# Side chains at the interface of a minibinder and glycine cleavage system H protein

A glutamate sits on a strand of glycine cleavage system H protein, near a phenylalanine and a short loop bearing a valine and a lysine. This mixed charged and nonpolar surface was the target site for an 80-residue helical minibinder.

Target sequence: MALIKYTEDHEYISVEDGVGTIGITDYAQGKLGDVTFVELPKIGEKVKQGQPIAVVESVKAASDIYSPVSGEVVEINEILNDKPELINQEPEAGAWIYKLTLSDVAELDKLMDQDAYLAYASAEG

Starting binder: RLLRTRAGRARARAQGYRGNIEETAEELIEQAIAHFLRSVERVRREPGMSGEAAAEEVRRLREHFVNRVRAILEYARANQ

Here is the predicted structure of the unmutated complex.
Amino acid sequence: MALIKYTEDHEYISVEDGVGTIGITDYAQGKLGDVTFVELPKIGEKVKQGQPIAVVESVKAASDIYSPVSGEVVEINEILNDKPELINQEPEAGAWIYKLTLSDVAELDKLMDQDAYLAYASAEG
Amino acid sequence: RLLRTRAGRARARAQGYRGNIEETAEELIEQAIAHFLRSVERVRREPGMSGEAAAEEVRRLREHFVNRVRAILEYARANQ
Repeated sequence: MALIKYTEDHEYISVEDGVGTIGITDYAQGKLGDVTFVELPKIGEKVKQGQPIAVVESVKAASDIYSPVSGEVVEINEILNDKPELINQEPEAGAWIYKLTLSDVAELDKLMDQDAYLAYASAEG
Repeated sequence: RLLRTRAGRARARAQGYRGNIEETAEELIEQAIAHFLRSVERVRREPGMSGEAAAEEVRRLREHFVNRVRAILEYARANQ
């Protein structure tokens, strides 16, 4: 059973076996509009919690993707190079952006669970 | 509104603003062009890549660039 956590910047992380799968929420893709480009991180890239690691651009806006946790990138979703619109279609499923190994599992405790995130996103508007 | 220029975006990020940055079609296209040109330069400097492999990669980059620009322009025209 995967542990799923969320950030105030509308990223999700789904953790299984010390590996986190990261993407943006359905709420986030709706606010962005039609996604046209994703700047993926590089495999082997190390990142600290809260640091920018990727970019998603739409027909009207751009958003940095901030890593929910510290870790090292082990996989990137290269399908997004060809089909960035998948982010609009399956943001929390097929359009995951990257996977990393977590270097500090305790950082997950600082993130929101689903109920907290839904309340946060609803209040944001 | 204050977030519509590259300088405004950099200033907002430095001040901790983390939300979506609205961009004009011109700004989005400028970013697409810059990324495409840097990508082509990277391919041309790639050690060990054959001329045929490099040409194929450039064709892929061009296709993605054209699709990106087309989407931006279609949105801009629909929202005039």

All structures and binding outcomes here were predicted by computation, and none was measured. Each mutant was made from, and compared with, the best design so far, called the template.

## The binder's loop and second helix

The R18Y substitution replaced a binder loop arginine that formed a salt bridge with target D9, hydrogen-bonded to the G50 backbone and rested against Y66. With tyrosine introduced, predicted binding weakened. The mutant could not be placed reliably on the target, so its contacts were unknown, though losing the charge that paired with D9 was a plausible cause.

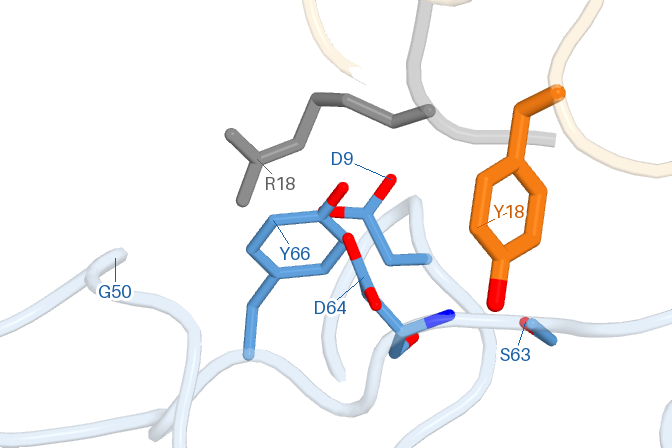
R18Y laid onto the earlier design's pose, with the old side chain gray, the new one orange and target D9, G50 and Y66 among the blue residues. Only one of the repeated predictions is pictured each time, with dashes for its possible hydrogen bonds; only those that persist from model to model count as bonds in the text.

In the binder's second helix, Q31R changed a glutamine that only grazed target E57. With arginine in place, the target was predicted to be engaged far better, and this mutant became the template. R31 lay against target E57 and A62 and made a salt bridge with E57, while binder E23 no longer sat close to that glutamate. Added attraction and reduced repulsion probably both helped.

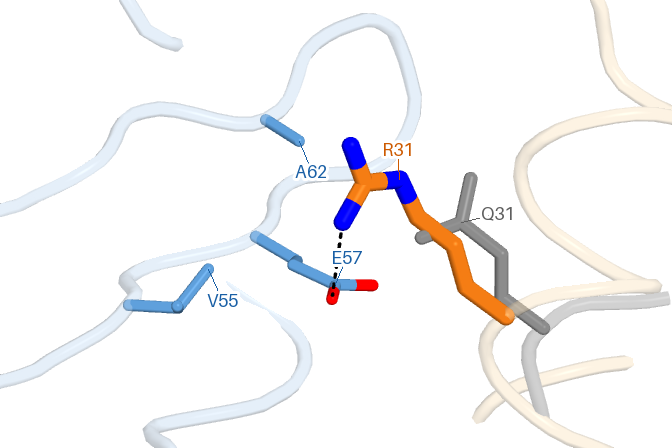
Q31R beside target V55, E57 and A62.

E23L altered a binder loop residue held by a backbone-to-backbone hydrogen bond with target K60. Modelled binding improved, and L23 was carried forward. Leucine made the same bond, so the contacts did not explain the gain. Removing a negative charge may have suited this acidic target, although the close approach to E57 had already gone.

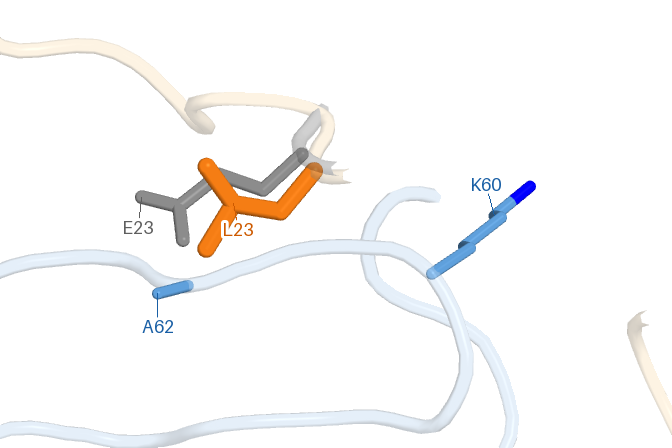
E23L with target K60 and A62.

## The third helix and the loop along the target's strands

R31V and R68Q together replaced two binder arginines that formed salt bridges with target E57; R68, in the third helix, also touched target F37. The computed result was much weaker binding, and the template stood. V31 still touched E57 and Q68 hydrogen-bonded to it, but neither could balance its charge. That was the likely cost, despite a new salt bridge from binder R9 to target D64, though each substitution's share was unknown.

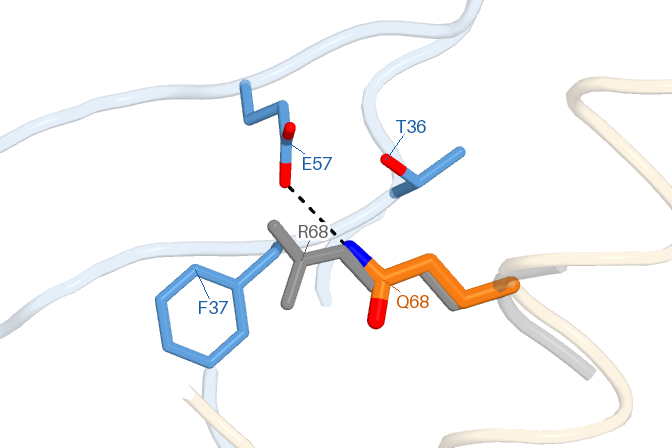
R68Q near target T36, F37 and E57.

R60K shortened a third-helix side chain that paired with target D82. The variant kept about the same predicted affinity and was not adopted. Binder K60 made no lasting contact with the target, suggesting that this particular salt bridge contributed little.

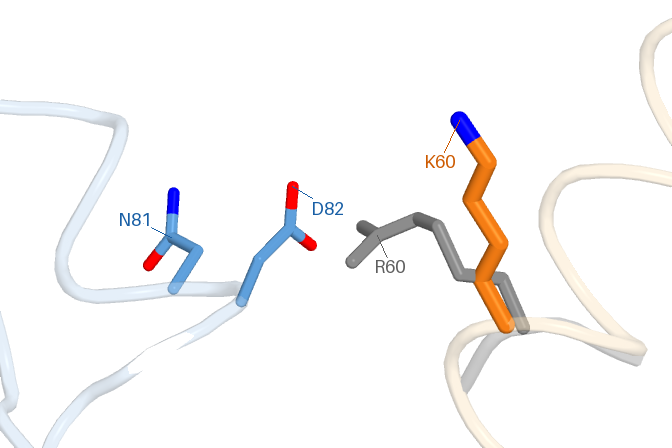
R60K with target N81 and D82.

E22M and A71H changed two marginal binder positions: E22 in the loop brushed target K60 and A61, and A71 in the third helix brushed T36 and V59. With both introduced, predicted binding stayed about the same, and neither was kept. M22 settled against K60, while H71 remained as peripheral as the alanine. The extra bulk apparently bought little overall.

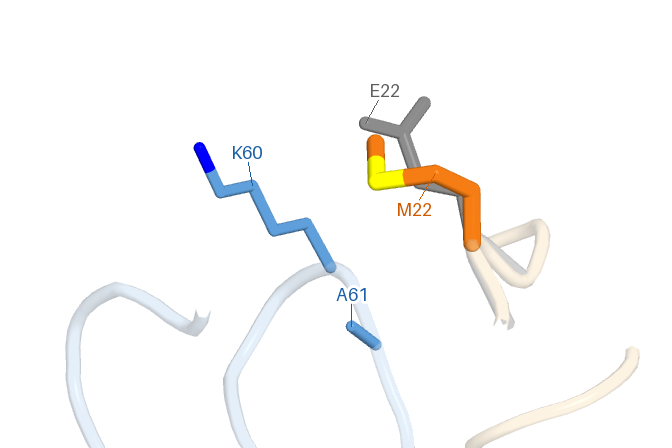
E22M beside target K60 and A61.

I21M replaced a binder loop residue whose backbone hydrogen-bonded to that of target A62. In the model, the mutant engaged the target about as well as the template, which was retained. The bond survived, as expected of a contact that needs no particular side chain. Nearby, binder G19 took over from N20 in bonding to target S63, and binder Y17 met target H10.

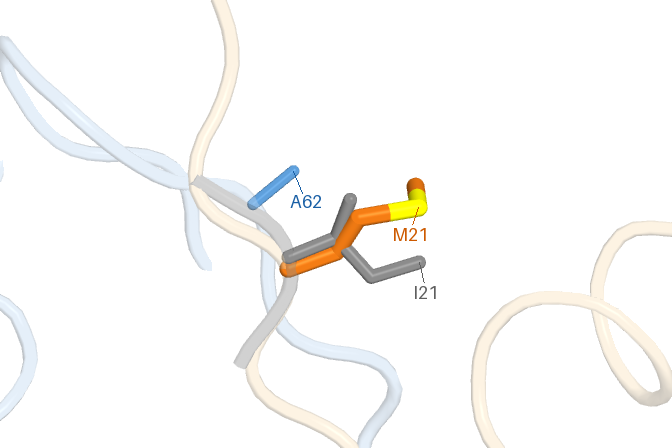
I21M next to target A62.

N20T and R68F came as a pair. Binder N20 had touched target L32 and hydrogen-bonded to S63, while R68 had contacted F37 and paired with E57. Predicted binding deteriorated, and the pair was dropped. T20 kept the S63 bond, but F68 lay against target T36 and P84 with no salt bridge. Binder H35 and G19 gained hydrogen bonds, whereas R18 lost its pairing with target D9 and H64 its bond to D82. Losing the charge at 68 may have mattered, but too much shifted to be sure.

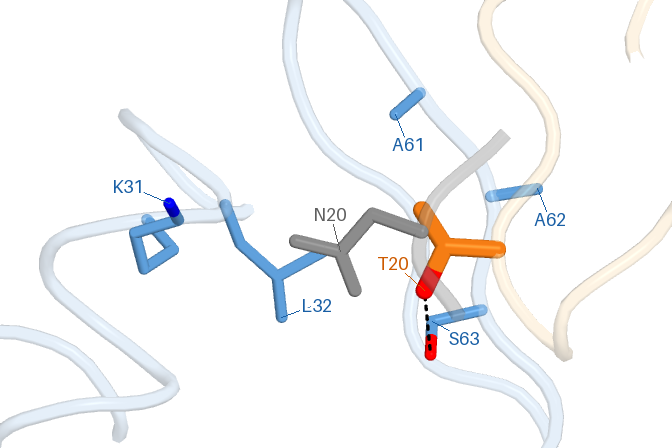
N20T near target L32, A62 and S63.

## The patches around target D82 and D9

H64R and N67K both lay in the binder's third helix, where H64 hydrogen-bonded to target D82 and N67 had no persistent partner. The prediction was stronger binding, and both joined the template. R64 formed a salt bridge with D82 and leaned on N81, while K67 bonded to the D82 backbone and paired with target E85. Binder R60 gave up its own bridge to D82. Two positive charges plausibly suited this acidic patch, though neither could be credited alone.

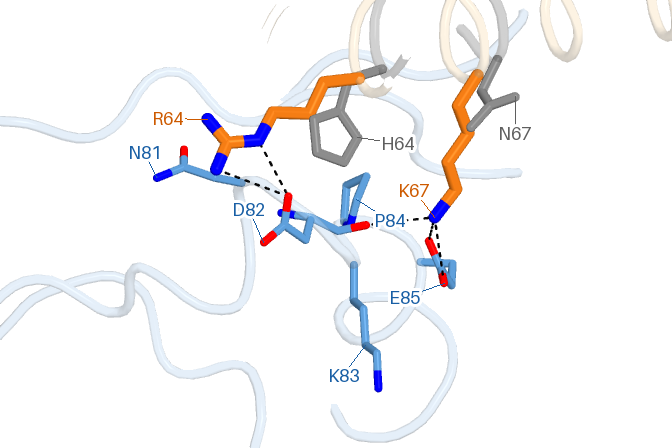
H64R and N67K with target N81, D82 and E85.

G19Q added a side chain to a binder loop glycine that had skimmed target A62 and S63. The variant roughly held its predicted affinity and was set aside. Q19 touched target D9 and bonded to its backbone, while its own backbone bonded to S63. However, binder R18 lost its D9 salt bridge and its contacts with G50 and Y66, so gains and losses may have cancelled.

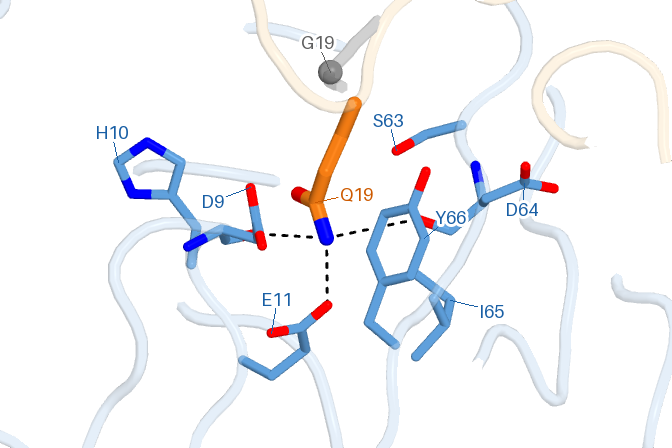
G19Q among target D9, S63 and Y66.

## Around the target's V59 loop and adjoining strands

I72L reshaped a third-helix side chain that scarcely reached target V59. With leucine introduced, computed binding changed little, and the template kept isoleucine. L72 sat more fully against V59, but this small nonpolar contact seemed to add little.

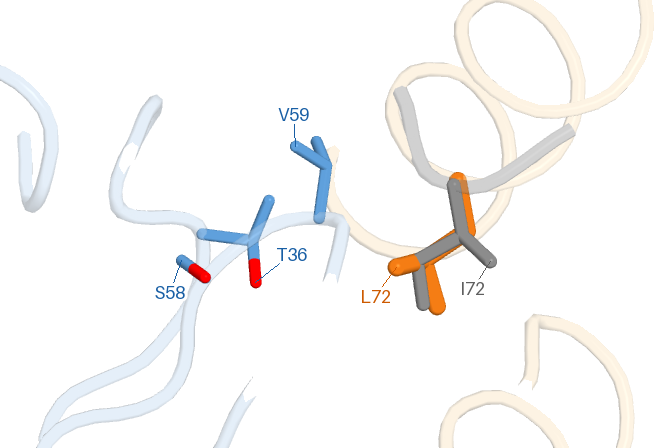
I72L near target T36, S58 and V59.

N20A and R68K replaced the binder asparagine that contacted target L32 and S63 and the arginine that lay across T36 and F37 while pairing with E57. With both in place, modelled engagement was far worse, and neither was kept. A20 lost the S63 hydrogen bond and made only glancing contacts. K68 retained F37 and the salt bridge but lost T36. Either change could have been responsible, since alanine lacks a polar side chain and lysine lacks arginine's broad, flat tip.

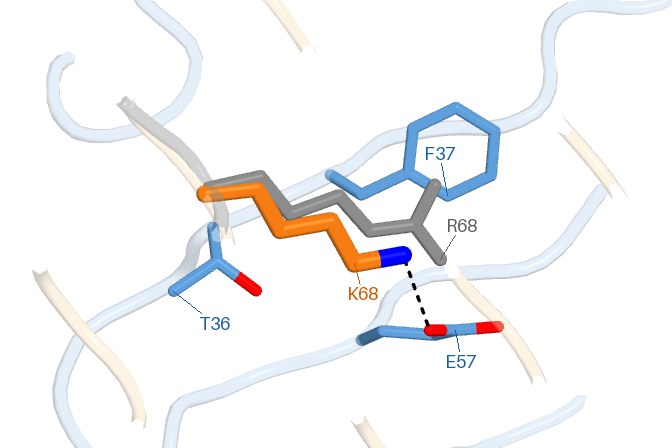
R68K with target T36, F37 and E57.

N20T was then made alone, at the same binder position facing target L32 and S63. Predicted binding remained comparable, and N20 stayed. T20 gave up L32 but touched S63 and preserved the hydrogen bond. This pointed to R68F as the likelier problem in the earlier N20T pair, although the template had since changed.

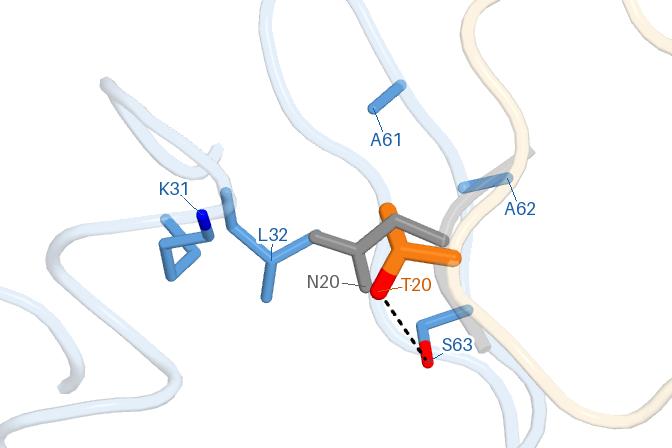
N20T beside target L32, A62 and S63.

R64L and Y75L put two leucines into the binder's third helix. R64 had contacted target N81 and D82, and Y75 had covered V59 and K60. There was reason to expect far weaker binding from this mutant, so the template stood. L64 kept N81 without the D82 salt bridge, and L75 kept only V59. Other contacts rearranged, including loss of the bridge from binder K67 to target E85. Both lost charge and a smaller packing surface could have contributed.

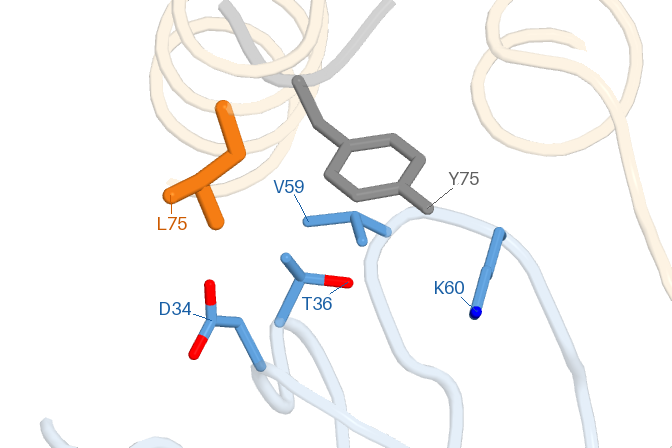
Y75L near target V59 and K60.

E22F was combined with R68K. Binder E22 had only light contact with target K60 and A61, whereas R68 engaged T36, F37 and E57. The variant lost a great deal of predicted affinity and was discarded. F22 rested on K60 and A61, and K68 still touched T36 and F37, but its salt bridge was gone and binder R31 no longer packed against E57. Both mutants containing K68 thus fared badly, which implicated lysine without isolating it.

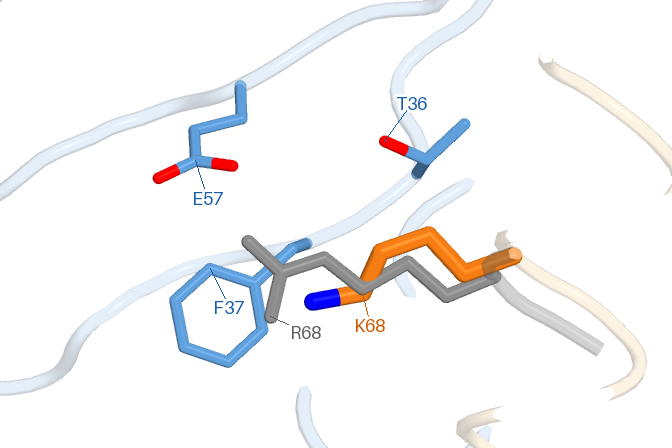
R68K beside target T36, F37 and E57.

## Along the third helix and back to the loop

R64Y alone replaced the binder arginine that touched target N81 and paired with D82. With tyrosine introduced, predicted binding weakened sharply, and R64 stayed. Y64 instead hydrogen-bonded to the backbone of target T36 and lay against P84. These neutral contacts apparently could not replace the interaction with D82.

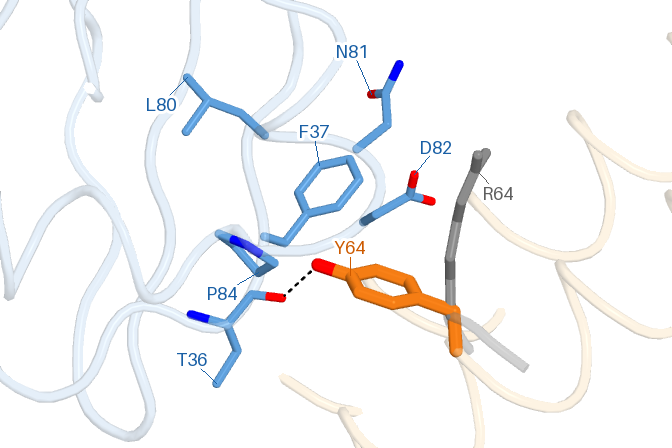
R64Y among target T36, N81, D82 and P84.

E52R reversed a charge at a third-helix position with no stable target contact. The mutant was predicted to engage the target as well as the template and was not taken forward. R52 found no partner either, although binder R18 lost its bond to target G50. Positive charge away from the interface seemed to offer nothing here.

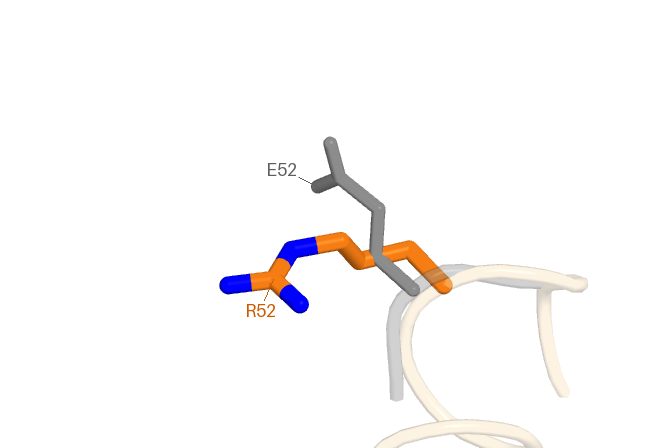
E52R, with no target residue close enough to be drawn.

N20D put a negative charge on the binder loop residue that touched target L32 and hydrogen-bonded to S63. Computed binding remained comparable, leaving the template unchanged. Aspartate kept both contacts, probably because it resembles asparagine in shape and can also accept a hydrogen bond.

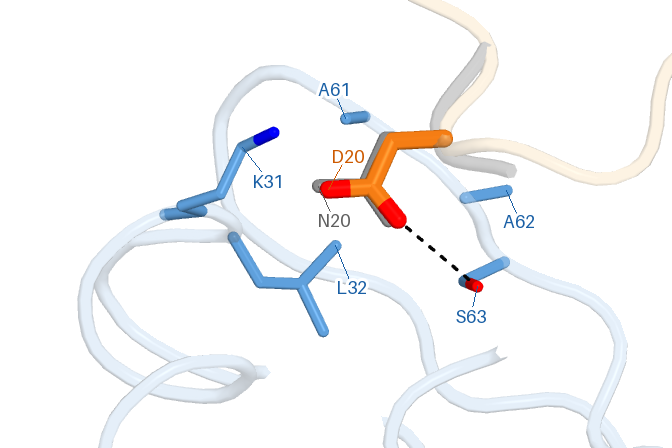
N20D with target L32, A62 and S63.

## The whole interface

The best design carried Q31R, E23L, H64R and N67K. It was predicted to bind far better than the start, with a confidently modelled interface.

Its sequence: RLLRTRAGRARARAQGYRGNIELTAEELIERAIAHFLRSVERVRREPGMSGEAAAEEVRRLRERFVKRVRAILEYARANQ

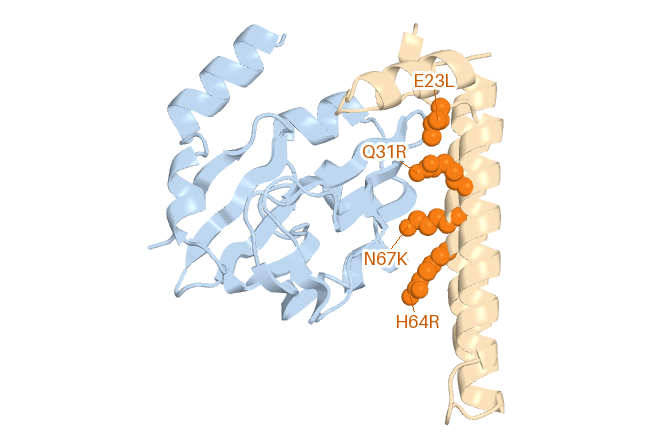
The final complex, with the target pale blue, the binder pale orange and side chains that differ from the start as orange spheres.

The predictions favored positive side chains placed directly against the target's acids: arginines at binder positions 31 and 68 for E57, and R64 with K67 for D82 and E85. Around these, binder L28 and Y75 covered target V59 and K60, H35 met F37, and R18 spanned D9, G50 and Y66. The binder loop also bonded through its backbone at 21, where methionine served as well as isoleucine, and at 23, where leucine was preferred to glutamate. Position 20 accepted small polar residues able to bond to target S63.

The same predictions argued against tyrosine at binder positions 18 and 64. Every mutant that replaced R68 also fared worse, even with lysine, as did those with A20, V31 or L75, though all of these were double substitutions. Extra packing at the rim and positive charge without a partner brought no predicted benefit.